Interviewer: The target is a TrmB family transcriptional regulator from an unclassified Halorubrum, possibly just one domain.

Target sequence: MHAQNGVSERPPKREAPLTPLPEQLDSHAAKLLYLYLDAVGPATAEELSAALRIRKISLYPLLRHLASRDIVSRDGQTYRV

Starting nanobody, numbered sequentially: DVQLQESGGGLVQAGGSLRLSCAASGSIDSIPVMGWWRQAPGKEREFVARIFNNGRTDLADSVKGRFTISIDSAENTLALQMNRLKPEDTAVYYCFAFAGGVYWGQGTQVTVSS

In silico complex, binder last:
């Protein structure tokens, strides 16, 4: 249920990384992942898996997707926002 | 929800030491990661240190060798031991915790005078 986001608001072109959320089923997980990286700092997939309680097999596709959209960047084994 | 309260800030001479504490409302041993950020006037916030519930710690390069982060399970507090303080360490220090969300304390002022 996503009554909070109607189509009436125009998605502004202010900040590109916040506009597209093509995977609505993962938006809560993506939000937590972003909040973790923003507040805690750069982290490995292992650290993210433990902190978010998401198994790595589910986490890697999310990280790959967010990286492809320039929401998250990877430097070696670590991810950052 | 986790409530965090910092204490231990103050005025200290350069070369001195100070110990910050952060009291948590829930069991600190159940919090996956906690740490410290700081913000000096007119500057962006800066990562200082973090500690994971498995005991691993990471510190910013600017404080390595001078600061130590630890958890005191008996007192249910996170601590930051700050040694050989420099005027550049002057800032408001914020405790943070990630536990299903991000929680911040109100901050404690540290002022290092020459």
């Amino acid at each position: 249920m996503h009554a909070q986001n109607g189509v009436s608001e125009r998605p502004p072109k202010r900040e590109a990384p916040l506009t597209p959320l093509p995977e609505q089923l993962d938006s809560h997980a993506a939000k937590l992942l972003y909040l973790y990286l923003d507040a805690v700092g750069p982290a490995t997939a292992e650290e993210l898996s433990a902190a978010l309680r998401i198994r790595k097999i589910s986490l890697y596709p999310l990280l790959r997707h967010l990286a492809s959209r320039d929401i998250v960047s990877r430097d070696g084994q670590t991810y950052r926002v | 929800d986790v409530q965090l309260q910092e204490s231990g800030g103050g005025l200290v001479q350069a070369g001195g030491s100070l110990r910050l504490s952060c009291a948590a409302s829930g069991s600190i041993d159940s919090i996956p990661v906690m740490g410290w950020w700081r913000q000096a006037p007119g500057k962006e916030r800066e990562f200082v240190a973090r500690i994971f519930n498995n005991g691993r710690t990471d510190l910013a390069d600017s404080v390595k060798g001078r600061f130590t982060i630890s958890i005191d399970s008996a007192e249910n507090t996170l601590a930051l031991q700050m040694n050989r303080l420099k005027p550049e360490d002057t800032a408001v220090y914020y405790c943070f915790a990630f536990a299903g969300g991000v929680y911040w304390g109100q901050g404690t002022q540290v002022t290092v005078s020459s």

Designer: Every structure and outcome here is computed, and none is confirmed by experiment.

Interviewer: What does F98Y do in the binder's CDR3?

Designer: It is predicted to be neutral, so the parent stays. Phe98 packs against the target's Tyr36, Val40 and Leu52. In a shifted pose, tyrosine gains a hydrogen bond to the target's Ala51 backbone but loses Val40, perhaps an even trade.

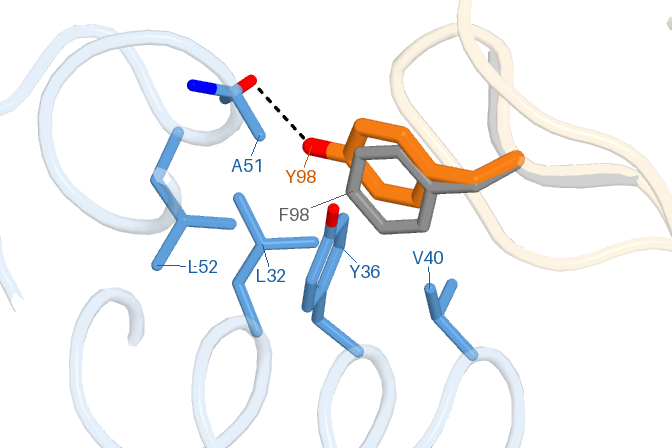
F98Y near target Tyr36, Val40, Ala51 and Leu52, with the old side chain gray, the new orange and target residues blue. In every panel, a dashed line is a polar contact in that particular model; the text counts only contacts that most of the models share.

Interviewer: And F98G?

Designer: Predicted binding is weaker, and no reliable pose emerges. Glycine has no side chain, so it probably leaves that hydrophobic target patch uncovered.

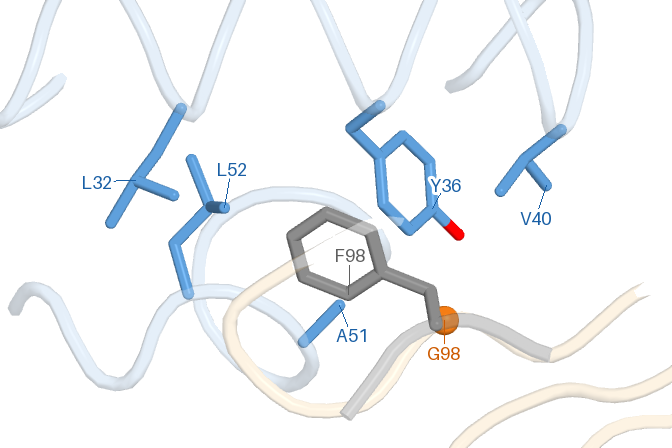
F98G on the parent's pose, near target Tyr36, Val40 and Leu52.

Interviewer: What about S30G+G100M, in CDR1 and CDR3?

Designer: The pair is expected to enhance affinity and becomes the parent. Gly100 only grazes the target's Leu32, whereas methionine reaches target Leu52. Position 30 makes no steady contact either way, and the binder's Arg45 loses its salt bridge to target Asp38. The added hydrophobic packing is a plausible cause, though the replacements aren't separated.

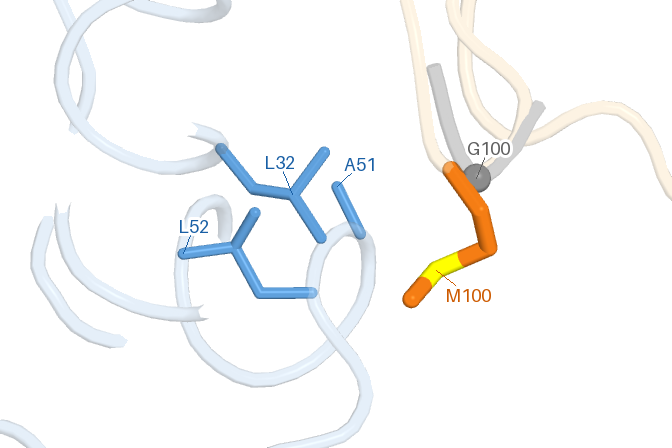
G100M beside target Leu32, Ala51 and Leu52.

Interviewer: How does F52Y+V102W fare?

Designer: It is strongly disfavored by the calculation, with no dependable pose. The binder's Phe52, in CDR2, lies against target Glu47, and its Val102, in CDR3, against target Leu35 and Ala39. Tryptophan may be too bulky there, but the added hydroxyl could also matter.

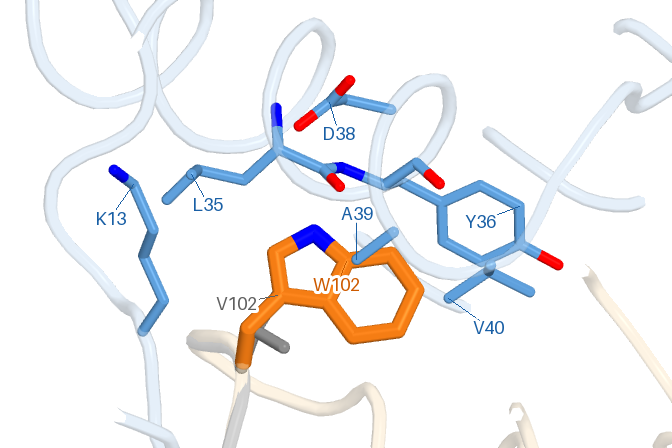
V102W on the parent's pose, near target Leu35 and Ala39.

Interviewer: What comes of F98L+Y103L?

Designer: Predicted binding is much weaker, and the placement is uncertain. In this parent, Phe98 covers the target's Tyr36, Val40, Ala51 and Leu52, while Tyr103 just brushes target Arg14. Losing the ring at 98 seems the likelier cost.

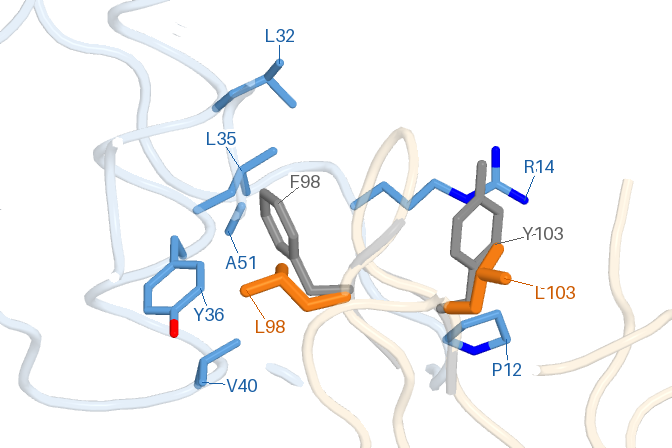
F98L+Y103L on the parent's pose, near target Arg14, Tyr36 and Val40.

Interviewer: And V33T+V102I?

Designer: Together they are predicted to be highly damaging, leaving no trustworthy pose. Val33, in CDR1, packs against the target's Tyr36 and Val40, where threonine would introduce a polar hydroxyl. Isoleucine may crowd target Leu35 and Ala39. Either could be responsible.

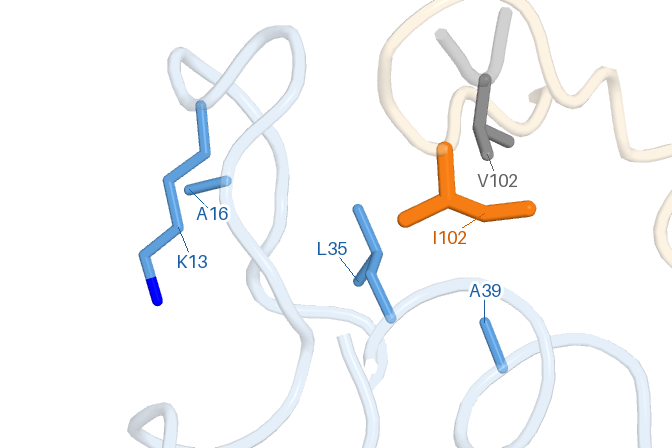
V102I beside target Leu35 and Ala39.

Interviewer: What does F98H do?

Designer: It is expected to reduce affinity sharply, and the model finds no convincing pose. Histidine keeps a ring, but a smaller, more polar one, probably ill suited to the hydrophobic surface around target Val40 and Leu52.

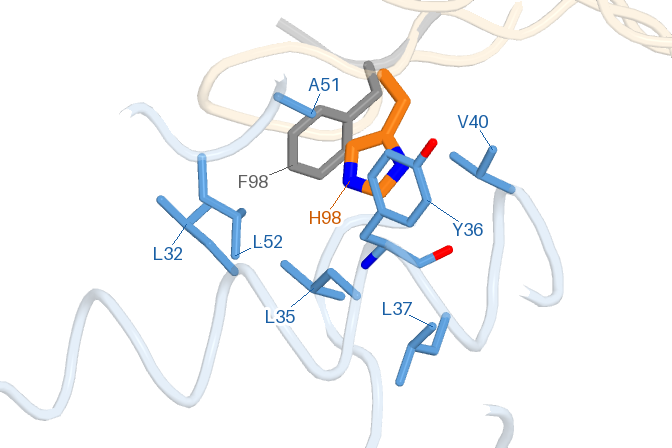
F98H on the parent's pose, near target Tyr36, Val40 and Leu52.

Interviewer: How about R50K+F98Y?

Designer: The calculation disfavors it and gives no reliable pose. Arg50, in CDR2, hydrogen-bonds to the backbone of the target's Val40 and Pro42, which lysine's single amino group may struggle to bridge. F98Y alone is neutral in the starting design, so suspicion falls on lysine, although the parent differs.

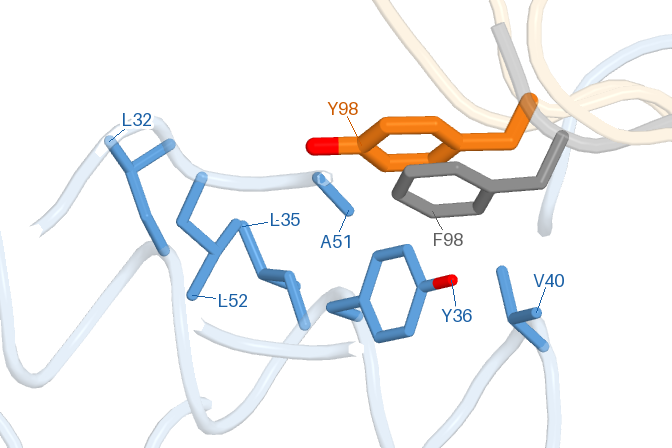
F98Y amid target Tyr36, Val40, Ala51 and Leu52.

Interviewer: What happens with F52N?

Designer: It is predicted to be severely deleterious, with the pose unresolved. Phenylalanine presumably gives target Glu47 a broad surface to rest against, which small, polar asparagine cannot supply.

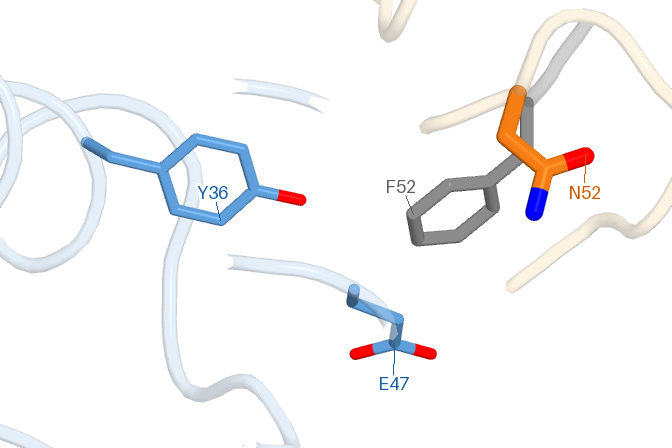
F52N on the parent's pose, near target Tyr36 and Glu47.

Interviewer: And F98W?

Designer: It is predicted to be beneficial and is carried forward. Tryptophan keeps the target's Tyr36, Val40 and Leu52, adds Leu32 and Leu35, and hydrogen-bonds to the Ala51 backbone. A large hydrophobic ring with its own donor appears to suit this patch. The pose shifts, restoring the binder's Arg45 salt bridge but separating its Phe52 from target Glu47.

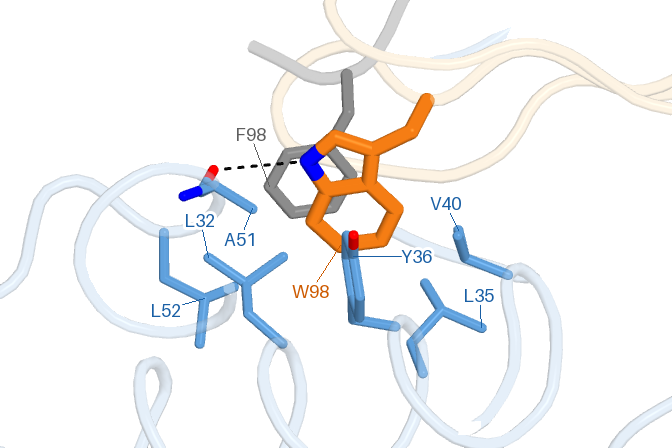
F98W amid target Leu32, Leu35, Tyr36, Val40, Ala51 and Leu52.

Interviewer: What does M100V do?

Designer: Predicted binding is far weaker. Met100 now packs against the target's Leu52 and Arg53, while valine makes no steady contact, probably because it is too short. The pose moves, and binder framework contacts with target Ala16 and Pro17 disappear.

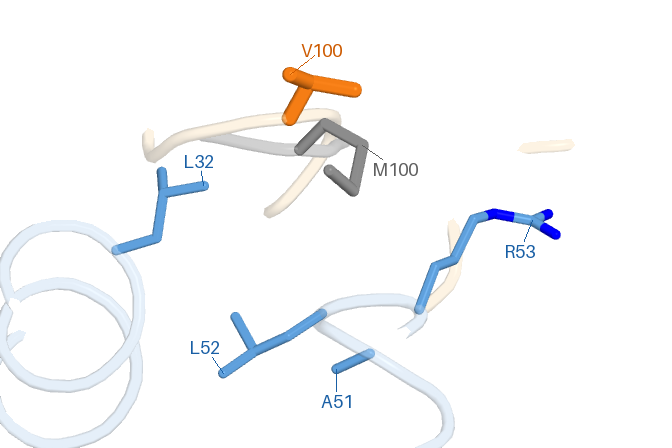
M100V near target Leu52 and Arg53.

Interviewer: What about D29S+W98F+M100G?

Designer: That variant is expected to reduce affinity greatly. Phenylalanine gives up the target's Leu32, Leu35 and the Ala51 hydrogen bond, and glycine gives up Leu52 and Arg53. Position 29 has no steady contact before or after, so the two CDR3 reversions probably account for the drop.

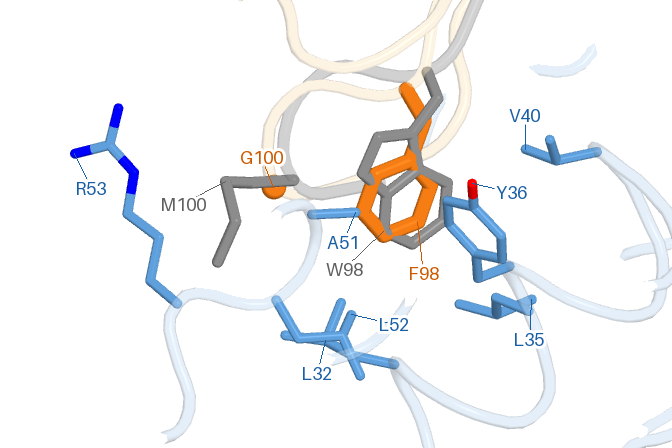
W98F+M100G near target Leu32, Leu35, Ala51, Leu52 and Arg53.

Interviewer: And V102F?

Designer: It is predicted to be very damaging, and no credible pose remains. Valine sits against Leu35 and Ala39 on a target helix, where there may be no room for a ring. That fits the earlier variants with larger residues here.

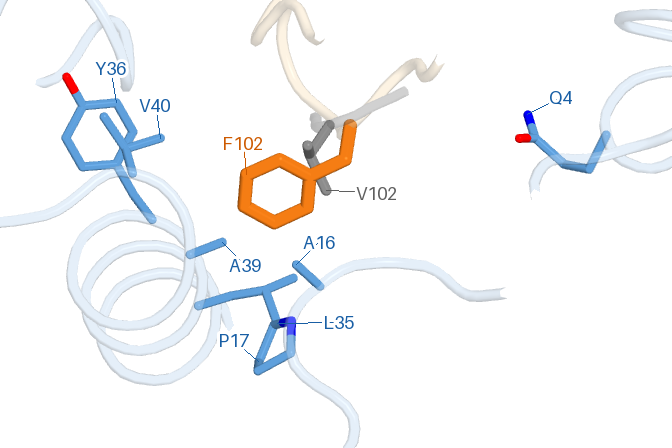
V102F on the parent's pose, near target Leu35 and Ala39.

Interviewer: How does F96L, in CDR3, fare?

Designer: It is favored by the calculation and becomes the parent. Phe96 packs against target Val40, whereas leucine only skims Ala39 and Val40. In the shifted pose, the binder's Trp37 meets Val40 and its Pro32 meets target Ala51, but two hydrogen bonds to the target backbone are lost. The smaller residue may let the binder settle differently; the contacts don't clearly explain the gain.

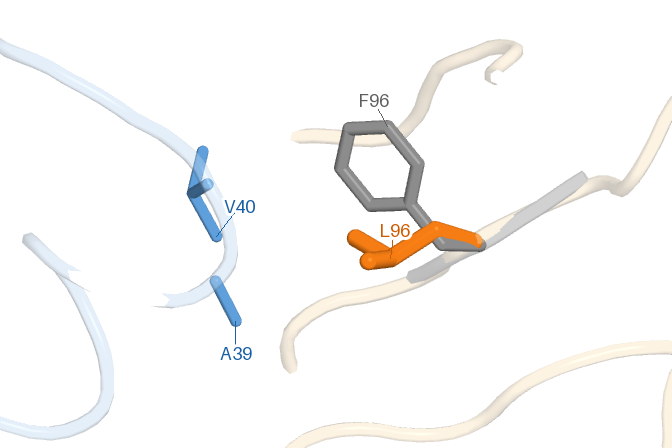
F96L beside target Ala39 and Val40.

Interviewer: What comes of V33Y+R50L?

Designer: The calculation heavily disfavors it and cannot place the binder with confidence. Leucine cannot make Arg50's hydrogen bonds to target Val40 and Pro42, and tyrosine may overfill Val33's spot against target Tyr36 and Val40. Their effects can't be separated.

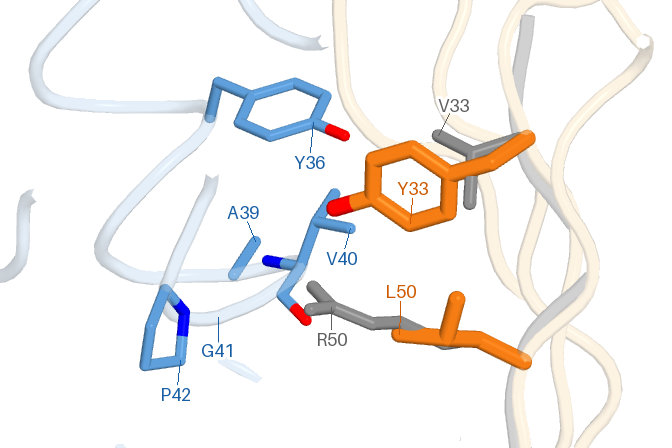
V33Y+R50L on the parent's pose, near target Tyr36, Val40 and Pro42.

Interviewer: And M100V in this parent?

Designer: Again, predicted binding is much weaker. Valine loses the target's Leu52 and Arg53 and merely grazes Leu32, suggesting that hydrophobicity without reach is not enough.

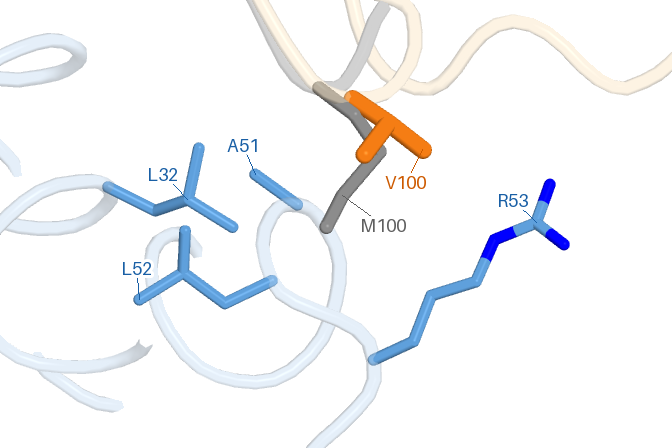
M100V near target Leu32, Leu52 and Arg53.

Interviewer: What about V33I+L96K+V102I?

Designer: It is predicted to be strongly deleterious, without a reliable pose. Lysine would put a charge beside the target's nonpolar Ala39 and Val40, and both isoleucines add bulk where valines already pack. Any of the three could contribute.

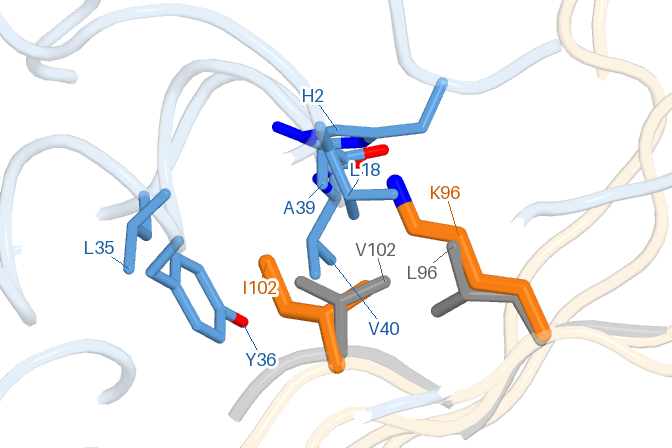
V102I+L96K on the parent's pose, near target Leu35, Ala39 and Val40.

Interviewer: How does D29A+P32N+R56K fare?

Designer: It is predicted to be advantageous and becomes the parent. In CDR1, Asn32 keeps proline's packing against target Ala51 and adds a hydrogen bond to the target's Ala50 backbone. In CDR2, Lys56 preserves arginine's salt bridge to target Glu47, while Ala29, like aspartate, makes no steady contact. As the pose shifts, the binder's Gly30 backbone bonds to target Arg53, and Trp98 leaves target Leu52. The new hydrogen bonds may explain the gain, but no replacement is isolated.

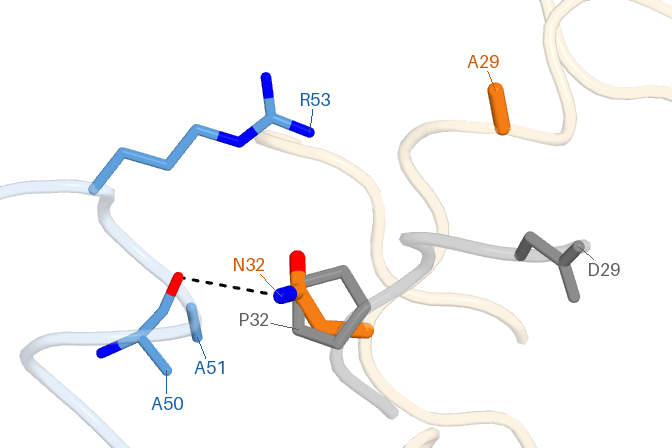
P32N+D29A near target Ala50, Ala51 and Arg53.

Interviewer: And N32S+K56Q+L96F?

Designer: That is expected to reduce affinity, so the parent stays. Serine loses the target's Ala50 and Ala51, uncharged glutamine loses the Glu47 salt bridge, and position 96 trades target Ala39 for Val40. The binder's Trp37 and Arg45 regain polar contacts, apparently too little to compensate.

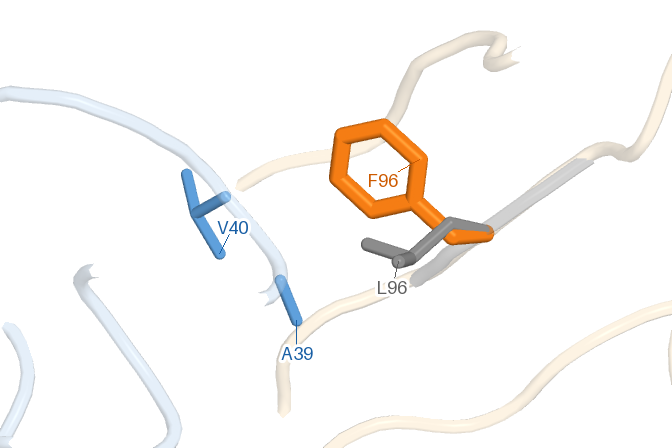
L96F beside target Ala39 and Val40.

Interviewer: Which design is best overall?

Designer: The one carrying D29A+S30G+P32N+R56K+F96L+W98F reversed to tryptophan aside, every change stays from its parent: in full, D29A+S30G+P32N+R56K+F96L+F98W+G100M. Its modelled interface is confident, and predicted binding is far stronger than at the start.

Its sequence: DVQLQESGGGLVQAGGSLRLSCAASGSIAGINVMGWWRQAPGKEREFVARIFNNGKTDLADSVKGRFTISIDSAENTLALQMNRLKPEDTAVYYCLAWAMGVYWGQGTQVTVSS

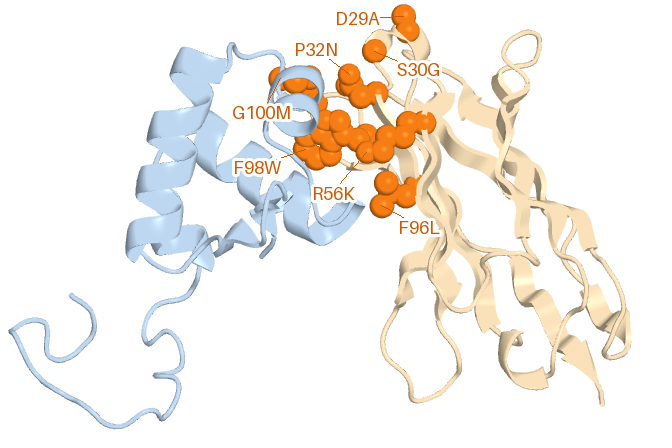
The final complex, target pale blue and binder pale orange, with side chains changed from the start as orange spheres.

Interviewer: What does this target want from a binder?

Designer: The predictions favor covering its hydrophobic helical surface with well-fitted side chains. Binder position 98 does best with tryptophan, spanning target Leu32, Leu35, Tyr36 and Val40 and bonding to the Ala51 backbone. Position 100 favors a long hydrophobic residue, methionine, reaching target Leu52 and Arg53. Compact residues suit the surface around target Ala39 and Val40: leucine at 96, valine at 102 and probably valine at 33.

Around that core, the favored binder keeps Phe52 against target Glu47, a positive charge at 56 to pair with that glutamate, and Arg50 and Asn32 bonding to the target backbone, though the evidence for the last three comes from combined replacements. The predictions argue against small or strongly polar residues at 98, short ones at 100, extra bulk at 102 and asparagine at 52.